# Mutating a nanobody against a ReIE-like toxin

The target is a ReIE-like toxin: MKFELNITPGAKKGIAKIRKSGDRGKLKQVEKALTQLAEDPAYPSLHTHRMKPEPRFNNRDDLWISYVRIGPGGERILWSYGEQEGEVKVLDVEYVGRHID

The starting nanobody, numbered sequentially along its chain: EVQLVESGGGLVQAGGSLRLFCAASGFTFGDDQVAWLRQAPGKRREWVALIIEEDFTLYAKSVKDRFTISRDNAKNTVSLQMNSLKPEDTAIYFCAKRLWSSDGSTLSWGQGTQVTVSS

Structure prediction before any mutation:
Amino acid sequence: MKFELNITPGAKKGIAKIRKSGDRGKLKQVEKALTQLAEDPAYPSLHTHRMKPEPRFNNRDDLWISYVRIGPGGERILWSYGEQEGEVKVLDVEYVGRHID
Amino acid sequence: EVQLVESGGGLVQAGGSLRLFCAASGFTFGDDQVAWLRQAPGKRREWVALIIEEDFTLYAKSVKDRFTISRDNAKNTVSLQMNSLKPEDTAIYFCAKRLWSSDGSTLSWGQGTQVTVSS
């Protein structure tokens, strides 16, 4: 099942930070992970799971975590199921970046 | 009033190429997220490609490495270069942009442009 991605301002900032760092390999890994997310959020390499509510995200209980790469320095993608627009299903991508403690 | 106008569609033989254009009226694309979607006869509309920022692009697996989305901010256009076309690429192609307001957002798209790929 295919989704359109809505890249929110928060995620856009994360992607821009990676671009400005000059790390082309990391940017390509993010591109691949987002493509996989749009095709199937349950794709095995994403290791998708529900995020525990946290105050820095207003204790939302509808957020999911997917991984760009497992391991040190790997980026994560925070997202939620968005409102369907006509027949188009949407994922709201809220954050792209390193682990937030 | 925001308007999107798609163009560049037509009839082409399999293996051929086409370039689609999306022109904006009433606003500037800038770094906004823009997507191409398509709808084949009797099928749901599906996303094809998107671009955010200057050159961060994503593609559906069915078109990856054959299609290229790009933007030209000087002309206020977004385009879709389609190479190695297949009959299964036959569809009406739509350019879409998210409109933001105090009440949330909506997806806006134009009338579409027909692409027909014959075998």

Every structure and every verdict on binding here comes from a computed prediction, not a measurement.

1. Would the R98N variant bind the target more weakly than the starting nanobody, or more strongly? Far more weakly, the prediction says. R98, in the binder's CDR3 loop, lies against target N6, hydrogen bonds to it and forms a salt bridge with target E85. With asparagine, no reliable binding arrangement emerges. A short, neutral side chain probably cannot replace arginine's reach and charge, and R98 stays.

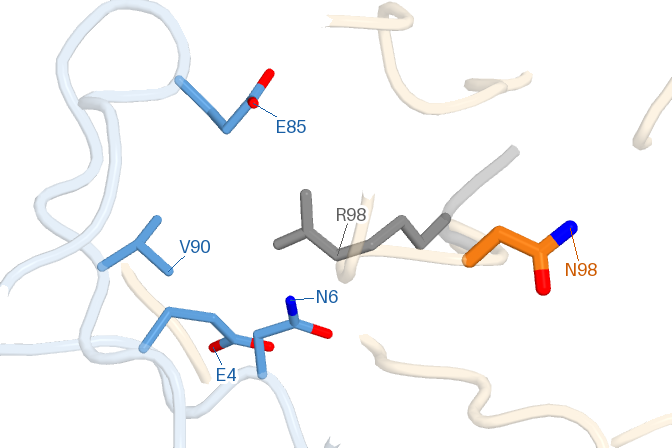
R98N near target N6 and E85, with the old side chain in gray, the new one in orange and target residues in blue. Only one of the repeated predictions is pictured each time, with dashes for its possible hydrogen bonds; the text counts only contacts that most of the models share.

2. Does F56P improve or worsen predicted binding? Neither; it looks neutral and is not kept. F56, in CDR2, rests against I15, L27, E31 and L34 on the target's helices, and proline retains just I15 and E31. Binder D31 gains a salt bridge to target K12, while binder K61 leaves target E39. The aromatic ring appears dispensable despite its broad contact.

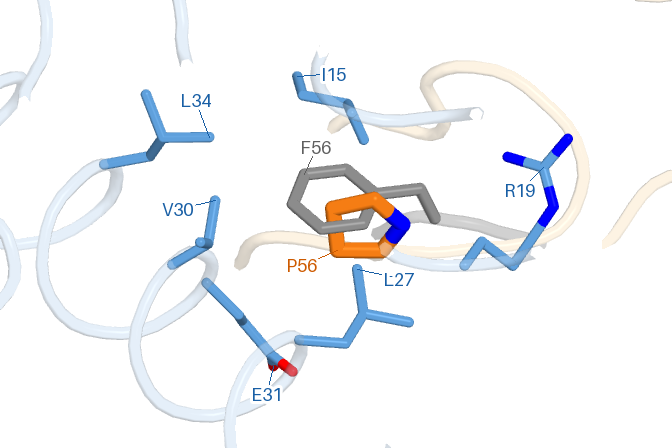
F56P beside target I15, L27, E31 and L34.

3. With Q33M, would the binder hold the target more firmly? No, it is predicted to hold far less firmly. Q33, in CDR1, hydrogen bonds to the backbone of target strand residues L5 and I7. Methionine has no amide to make those bonds, which may contribute, but the variant cannot be placed on the target with confidence.

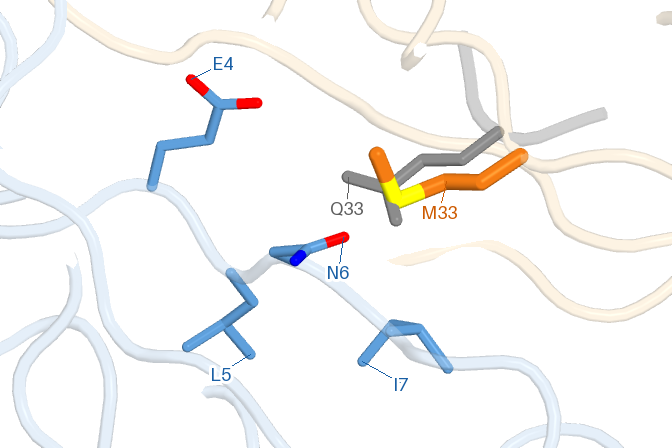
Q33M beside target L5, N6 and I7.

4. What should we expect Q33W to do to binding, if anything? Probably weaken it greatly. Tryptophan replaces the glutamine that bonds to the backbone of target L5 and I7, and no trustworthy complex results. Its rigid double ring may be too bulky to sit so close to the strand.

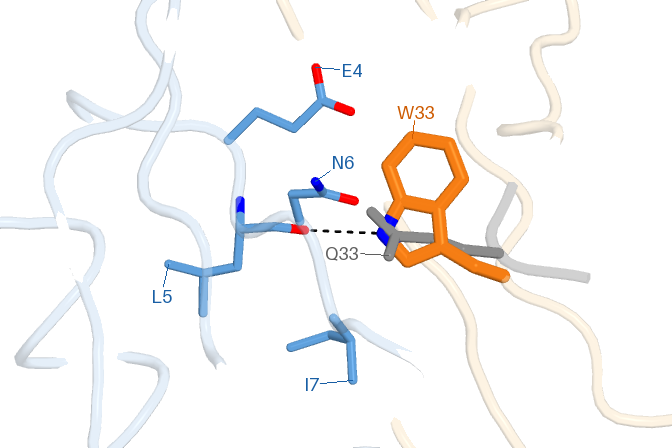
Q33W alongside target E4 through I7.

5. Would Q33Y bind more weakly than the best design so far, or more strongly? Much more weakly, according to the model. Tyrosine can hydrogen bond, but its hydroxyl sits at the far end of a ring, probably ill placed to mimic glutamine at target L5 and I7. The bound geometry is again uncertain, and the starting design stands.

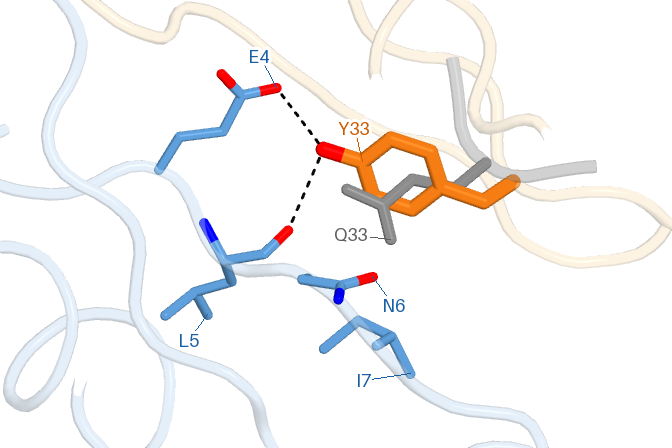
Q33Y with target L5 and I7 nearby.

6. Do T57S and Y59L together improve or worsen binding? Neither; the computed result is about level, and both are left behind. In CDR2, binder position 57 only grazes target E31 and binder position 59 only grazes target T35, before and after. These side chains seem peripheral enough to tolerate the swaps.

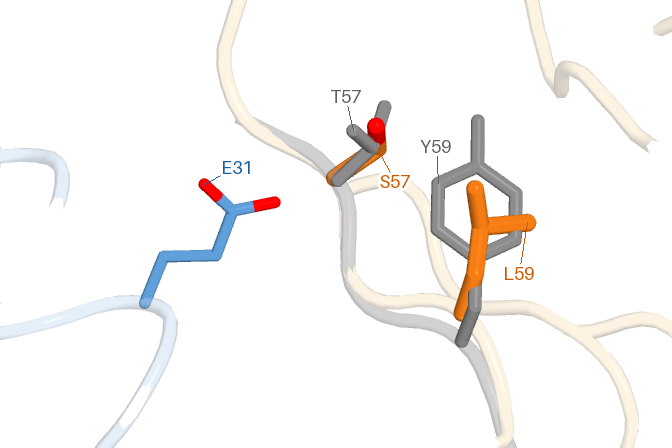
T57S and Y59L with target E31.

7. Would F56L with Y59I give the binder a firmer hold? Yes, a firmer one is predicted, and both carry forward. Binder L56 touches target L27 and E31, giving up phenylalanine's contacts with I15 and L34, while binder I59 still just brushes target T35. Binder T57 gains a backbone hydrogen bond to target E31, and binder L58 trades target E31 for T35. CDR2 may settle better along the helix, though neither mutation can take the credit alone.

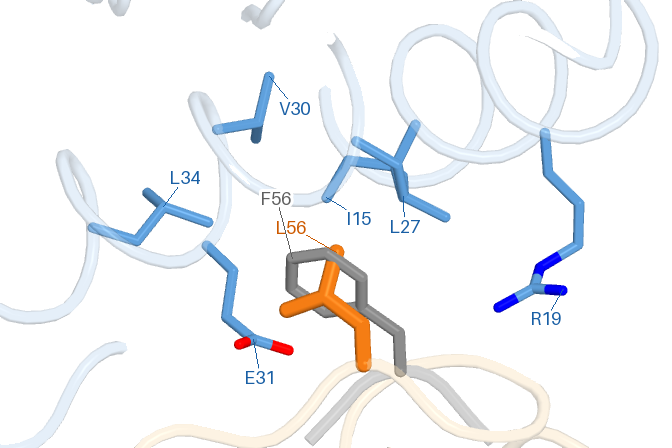
F56L among target I15, L27, E31 and L34.

8. What would W100Y be expected to do to binding strength? Probably nothing. W100, in CDR3, covers target N6, T8 and P9. Tyrosine instead hydrogen bonds to target N6 and the backbone of I7, and binder S105 also bonds to that N6. The new polar contacts seem to roughly repay the lost packing, so W100 remains.

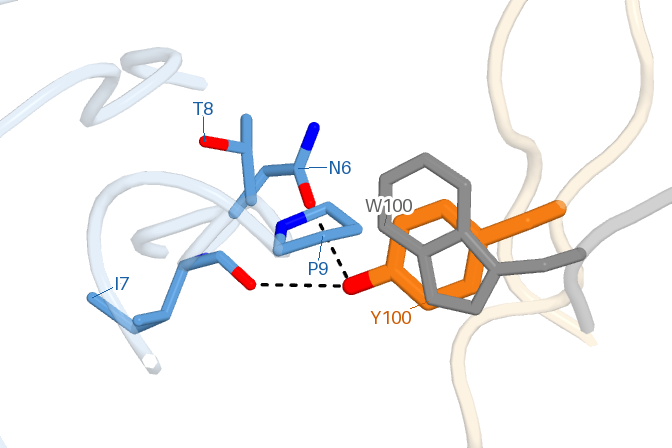
W100Y next to target N6, I7, T8 and P9.

9. Would L107Y make binding weaker or stronger? Weaker, by the prediction. L107, in CDR3, leans on target E85, whereas tyrosine lies against target E4 and hydrogen bonds to it. The contacts do not clearly explain the decline, but a new hydrogen bond need not be a net gain, since both partners must give up bonds to water.

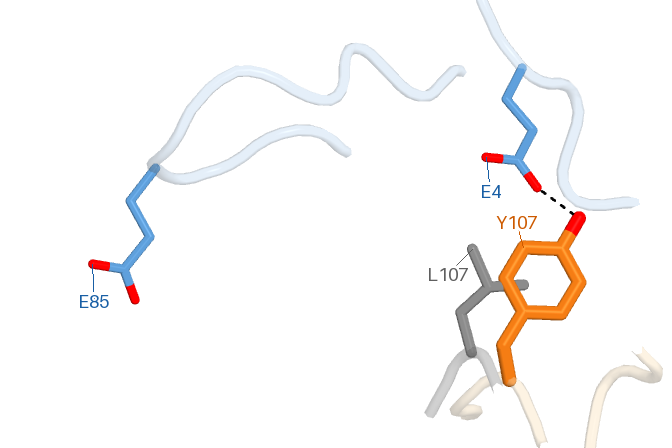
L107Y with target E4 and E85.

10. Does Q33V improve or worsen binding? It improves predicted binding and joins the best design so far. Valine gives up glutamine's hydrogen bonds to the target backbone but still nestles against target I7. Binder L50 now meets I7 too, binder I52 reaches target I15, and binder R45 forms a salt bridge with target E4, although binder L37 leaves target V88. A compact, branched side chain plausibly lets this hydrophobic patch close up in a way that methionine and the aromatic rings do not.

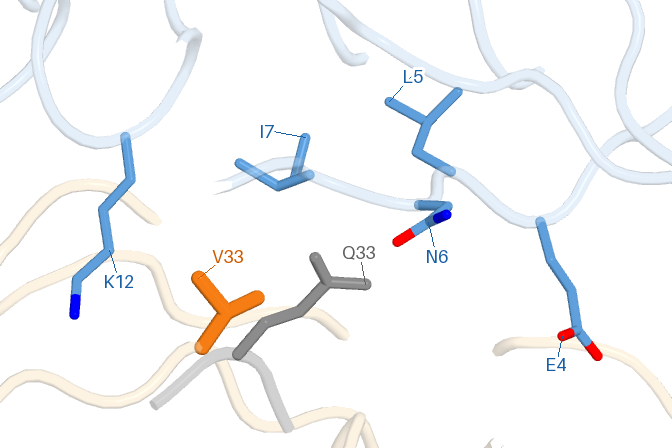
Q33V near target E4, L5, I7 and K12.

11. With E53D and L56Y, would the binder grip more firmly? No, its modelled grip is far weaker. In CDR2, the shorter D53 keeps the salt bridge to target R19 but loses glutamate's packing and hydrogen bond at target A16. Binder Y56 spreads from target E31 to I15 and L27, bonding to the backbone of L27 and E31. Meanwhile binder T57 loses its bond to target E31, and binder R45 its bridge to target E4. The losses may outweigh the ring's new contacts, but either mutation could be responsible.

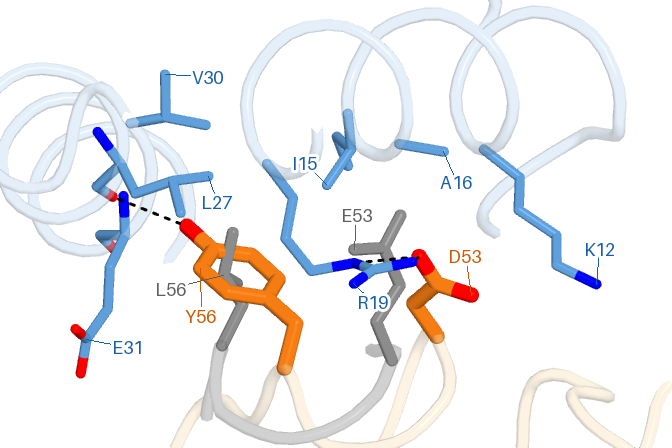
E53D and L56Y with target A16, R19, L27 and E31.

12. What should we expect from L56Y combined with L107Y? Probably much weaker binding. Beforehand, binder L56 rests on target E31 and binder L107 skims target E4 and E85; with both tyrosines, no dependable pose is found. L107Y was already unfavorable in round 9, so this result does not isolate the effect of L56Y.

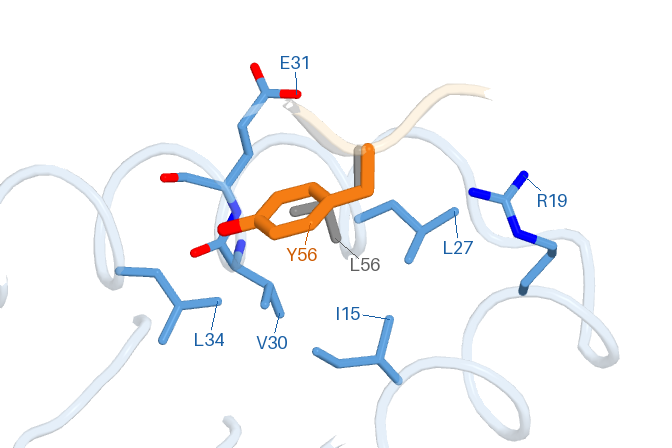
L56Y laid onto the earlier design's pose, near target I15, L27 and E31.

13. Would the I52Y variant bind more weakly or more strongly? More weakly, the calculation suggests. I52, in CDR2, sits against target I7 and I15. Tyrosine contacts target L5 and I7 and bonds to the L5 backbone, but the nanobody shifts. Binder D31 loses its hydrogen bond and salt bridge to target K12, binder V33 leaves target I7, and binder W47 picks up target M1. The larger ring seems to fit only by displacing its neighbors.

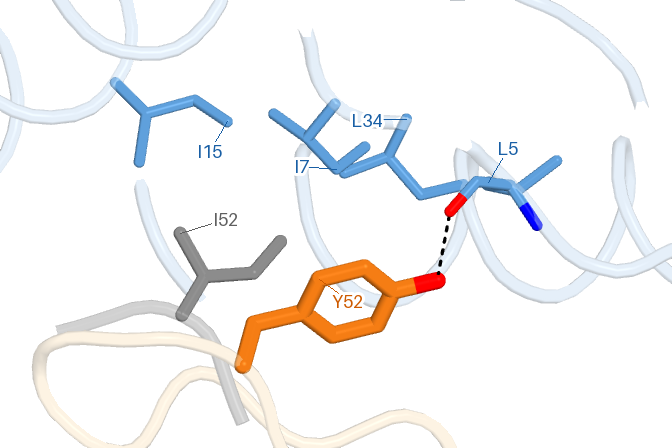
I52Y among target L5, I7, I15 and L34.

14. Does L107I help or hurt binding? Neither, as modelled, so leucine stays. Binder L107 makes only glancing contact with target E4 and E85, and isoleucine has no lasting contact at all. Exchanging similar side chains at the rim probably leaves little to gain or lose.

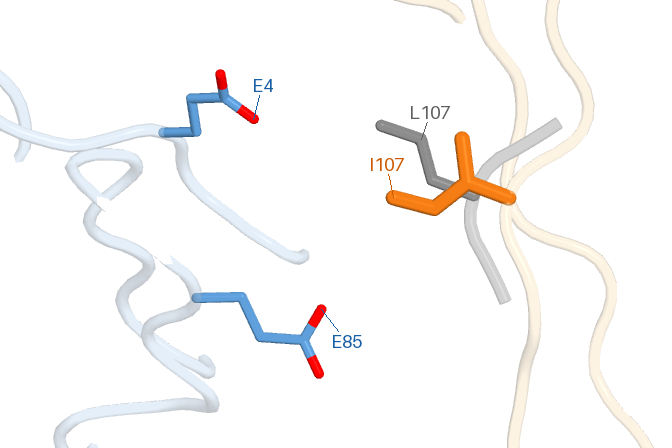
L107I shown with target E4 and E85.

15. Would D32W together with L56N tighten the binder's hold? No, it is predicted to loosen greatly. D32, in CDR1, hardly reaches target K12, while binder L56 lies against target E31. The variant has no convincing placement on the target. Added bulk and lost charge in CDR1, or lost hydrophobic surface in CDR2, could each be the cause.

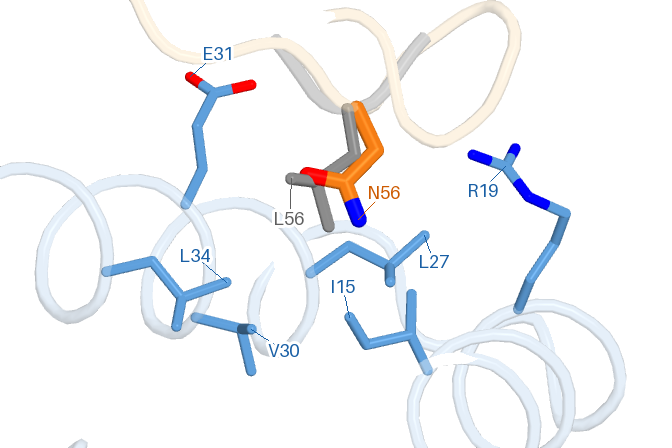
L56N laid onto the earlier design's pose, near target L27, E31 and L34.

16. What would we expect L99T to do to binding, if anything? Probably strengthen it, and the mutation carries forward. Neither leucine nor threonine at this CDR3 position touches the target consistently. Elsewhere, binder L58 regains target E31, binder W47 loses target K2, and binder E53 loses its bond to the backbone of target A16. These contacts do not explain the gain; an indirect effect on loop shape is one possibility.

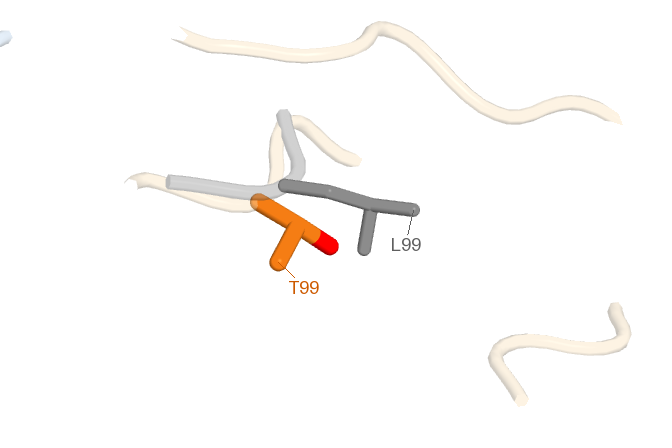
L99T, with no target residue close enough to be drawn.

17. Would V33N bind more weakly than the best design so far, or more strongly? Far more weakly, in the prediction. Asparagine exchanges valine's packing on target I7 for a hydrogen bond to its backbone. Binder R45 loses its salt bridges to target E4 and E85, and binder W47 bonds to target M1 in place of F3. Since asparagine is close to valine in size, nonpolar character and shape probably matter here as well.

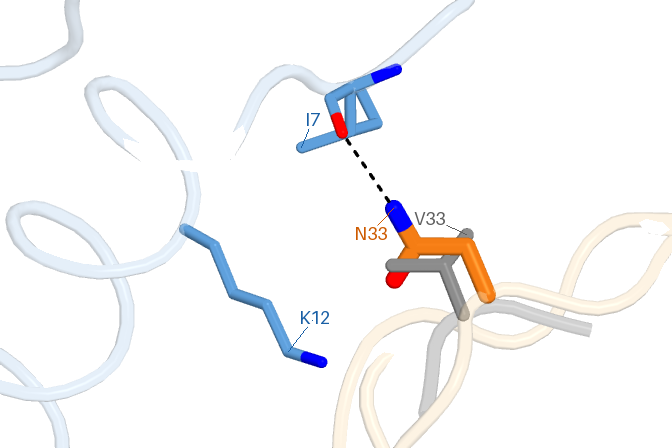
V33N beside target I7 and K12.

18. Does D55G improve or worsen predicted binding? Neither; it comes out about even and is not adopted. D55, in CDR2, forms a salt bridge with target R19, whereas glycine merely skirts target L27 and E31. Among other shifts, binder E53 gains a salt bridge to target K12 and contact with target I15, while binder L50 leaves target I7. The neighboring acid may compensate for the one removed.

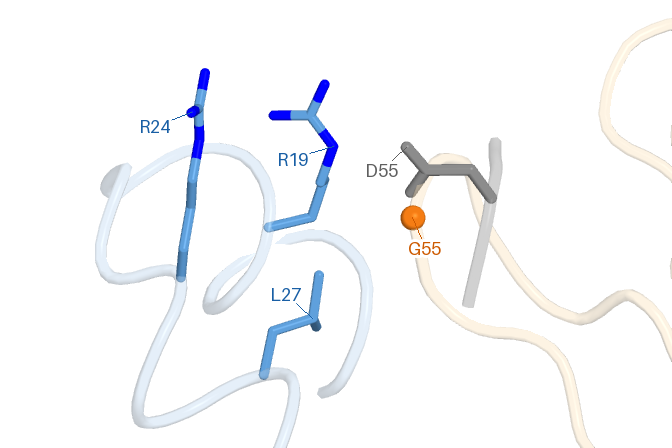
D55G near target R19, R24 and L27.

19. With V33Y and E54Y, would the binder hold on more firmly? No, the computed hold is far less firm. Binder Y33 keeps contact with target I7 and hydrogen bonds to target E4 and the L5 backbone. In CDR2, E54 had rested on target R19, but Y54 finds no steady partner, and binder R45 loses its bridges to target E4 and E85. Round 5 makes Y33 a suspect, though the two mutations are not separated here.

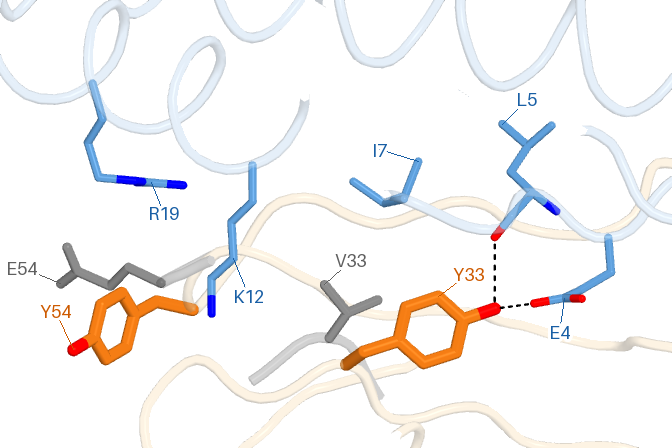
V33Y and E54Y with target E4, L5, I7 and R19.

The best design overall carries Q33V, F56L, Y59I and L99T. Its interface is modelled with confidence, and it is predicted to bind far better than the starting nanobody.

Its sequence is: EVQLVESGGGLVQAGGSLRLFCAASGFTFGDDVVAWLRQAPGKRREWVALIIEEDLTLIAKSVKDRFTISRDNAKNTVSLQMNSLKPEDTAIYFCAKRTWSSDGSTLSWGQGTQVTVSS

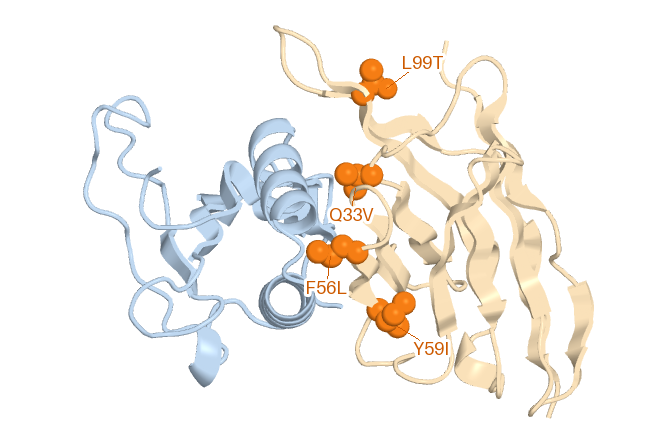
The final complex, with the target in pale blue, the binder in pale orange and the side chains that differ from the start as orange spheres.

So what does this target want from a binder? The predictions favor aliphatic side chains around target I7 and I15, supplied by binder V33, L50 and I52. Position 33 is particularly selective: valine does best and glutamine is workable. Along the target helix bearing E31, L34 and T35, the favored design uses binder L56, L58 and a backbone hydrogen bond from T57. Position 56 needs no aromatic ring, although leucine's advantage appears only together with I59.

Around that patch, the favored design matches the target's charges. Binder D31 pairs with target K12, binder E53 and D55 with target R19, and framework R45 with target E4 and E85, though D55 looks replaceable. Framework W47 bonds to the backbone of target F3. In CDR3, the predictions favor keeping R98 against target N6, accept tryptophan or tyrosine at 100, and prefer threonine to leucine at 99.

The binder changes they argue against are methionine, asparagine or a large aromatic at 33, asparagine at 98, and tyrosine at 52 or 107. Tyrosine and asparagine at 56 deserve caution, though both appear only alongside other mutations. Above all, the predictions discourage adding a local hydrogen bond at the cost of the packing and salt bridges around it.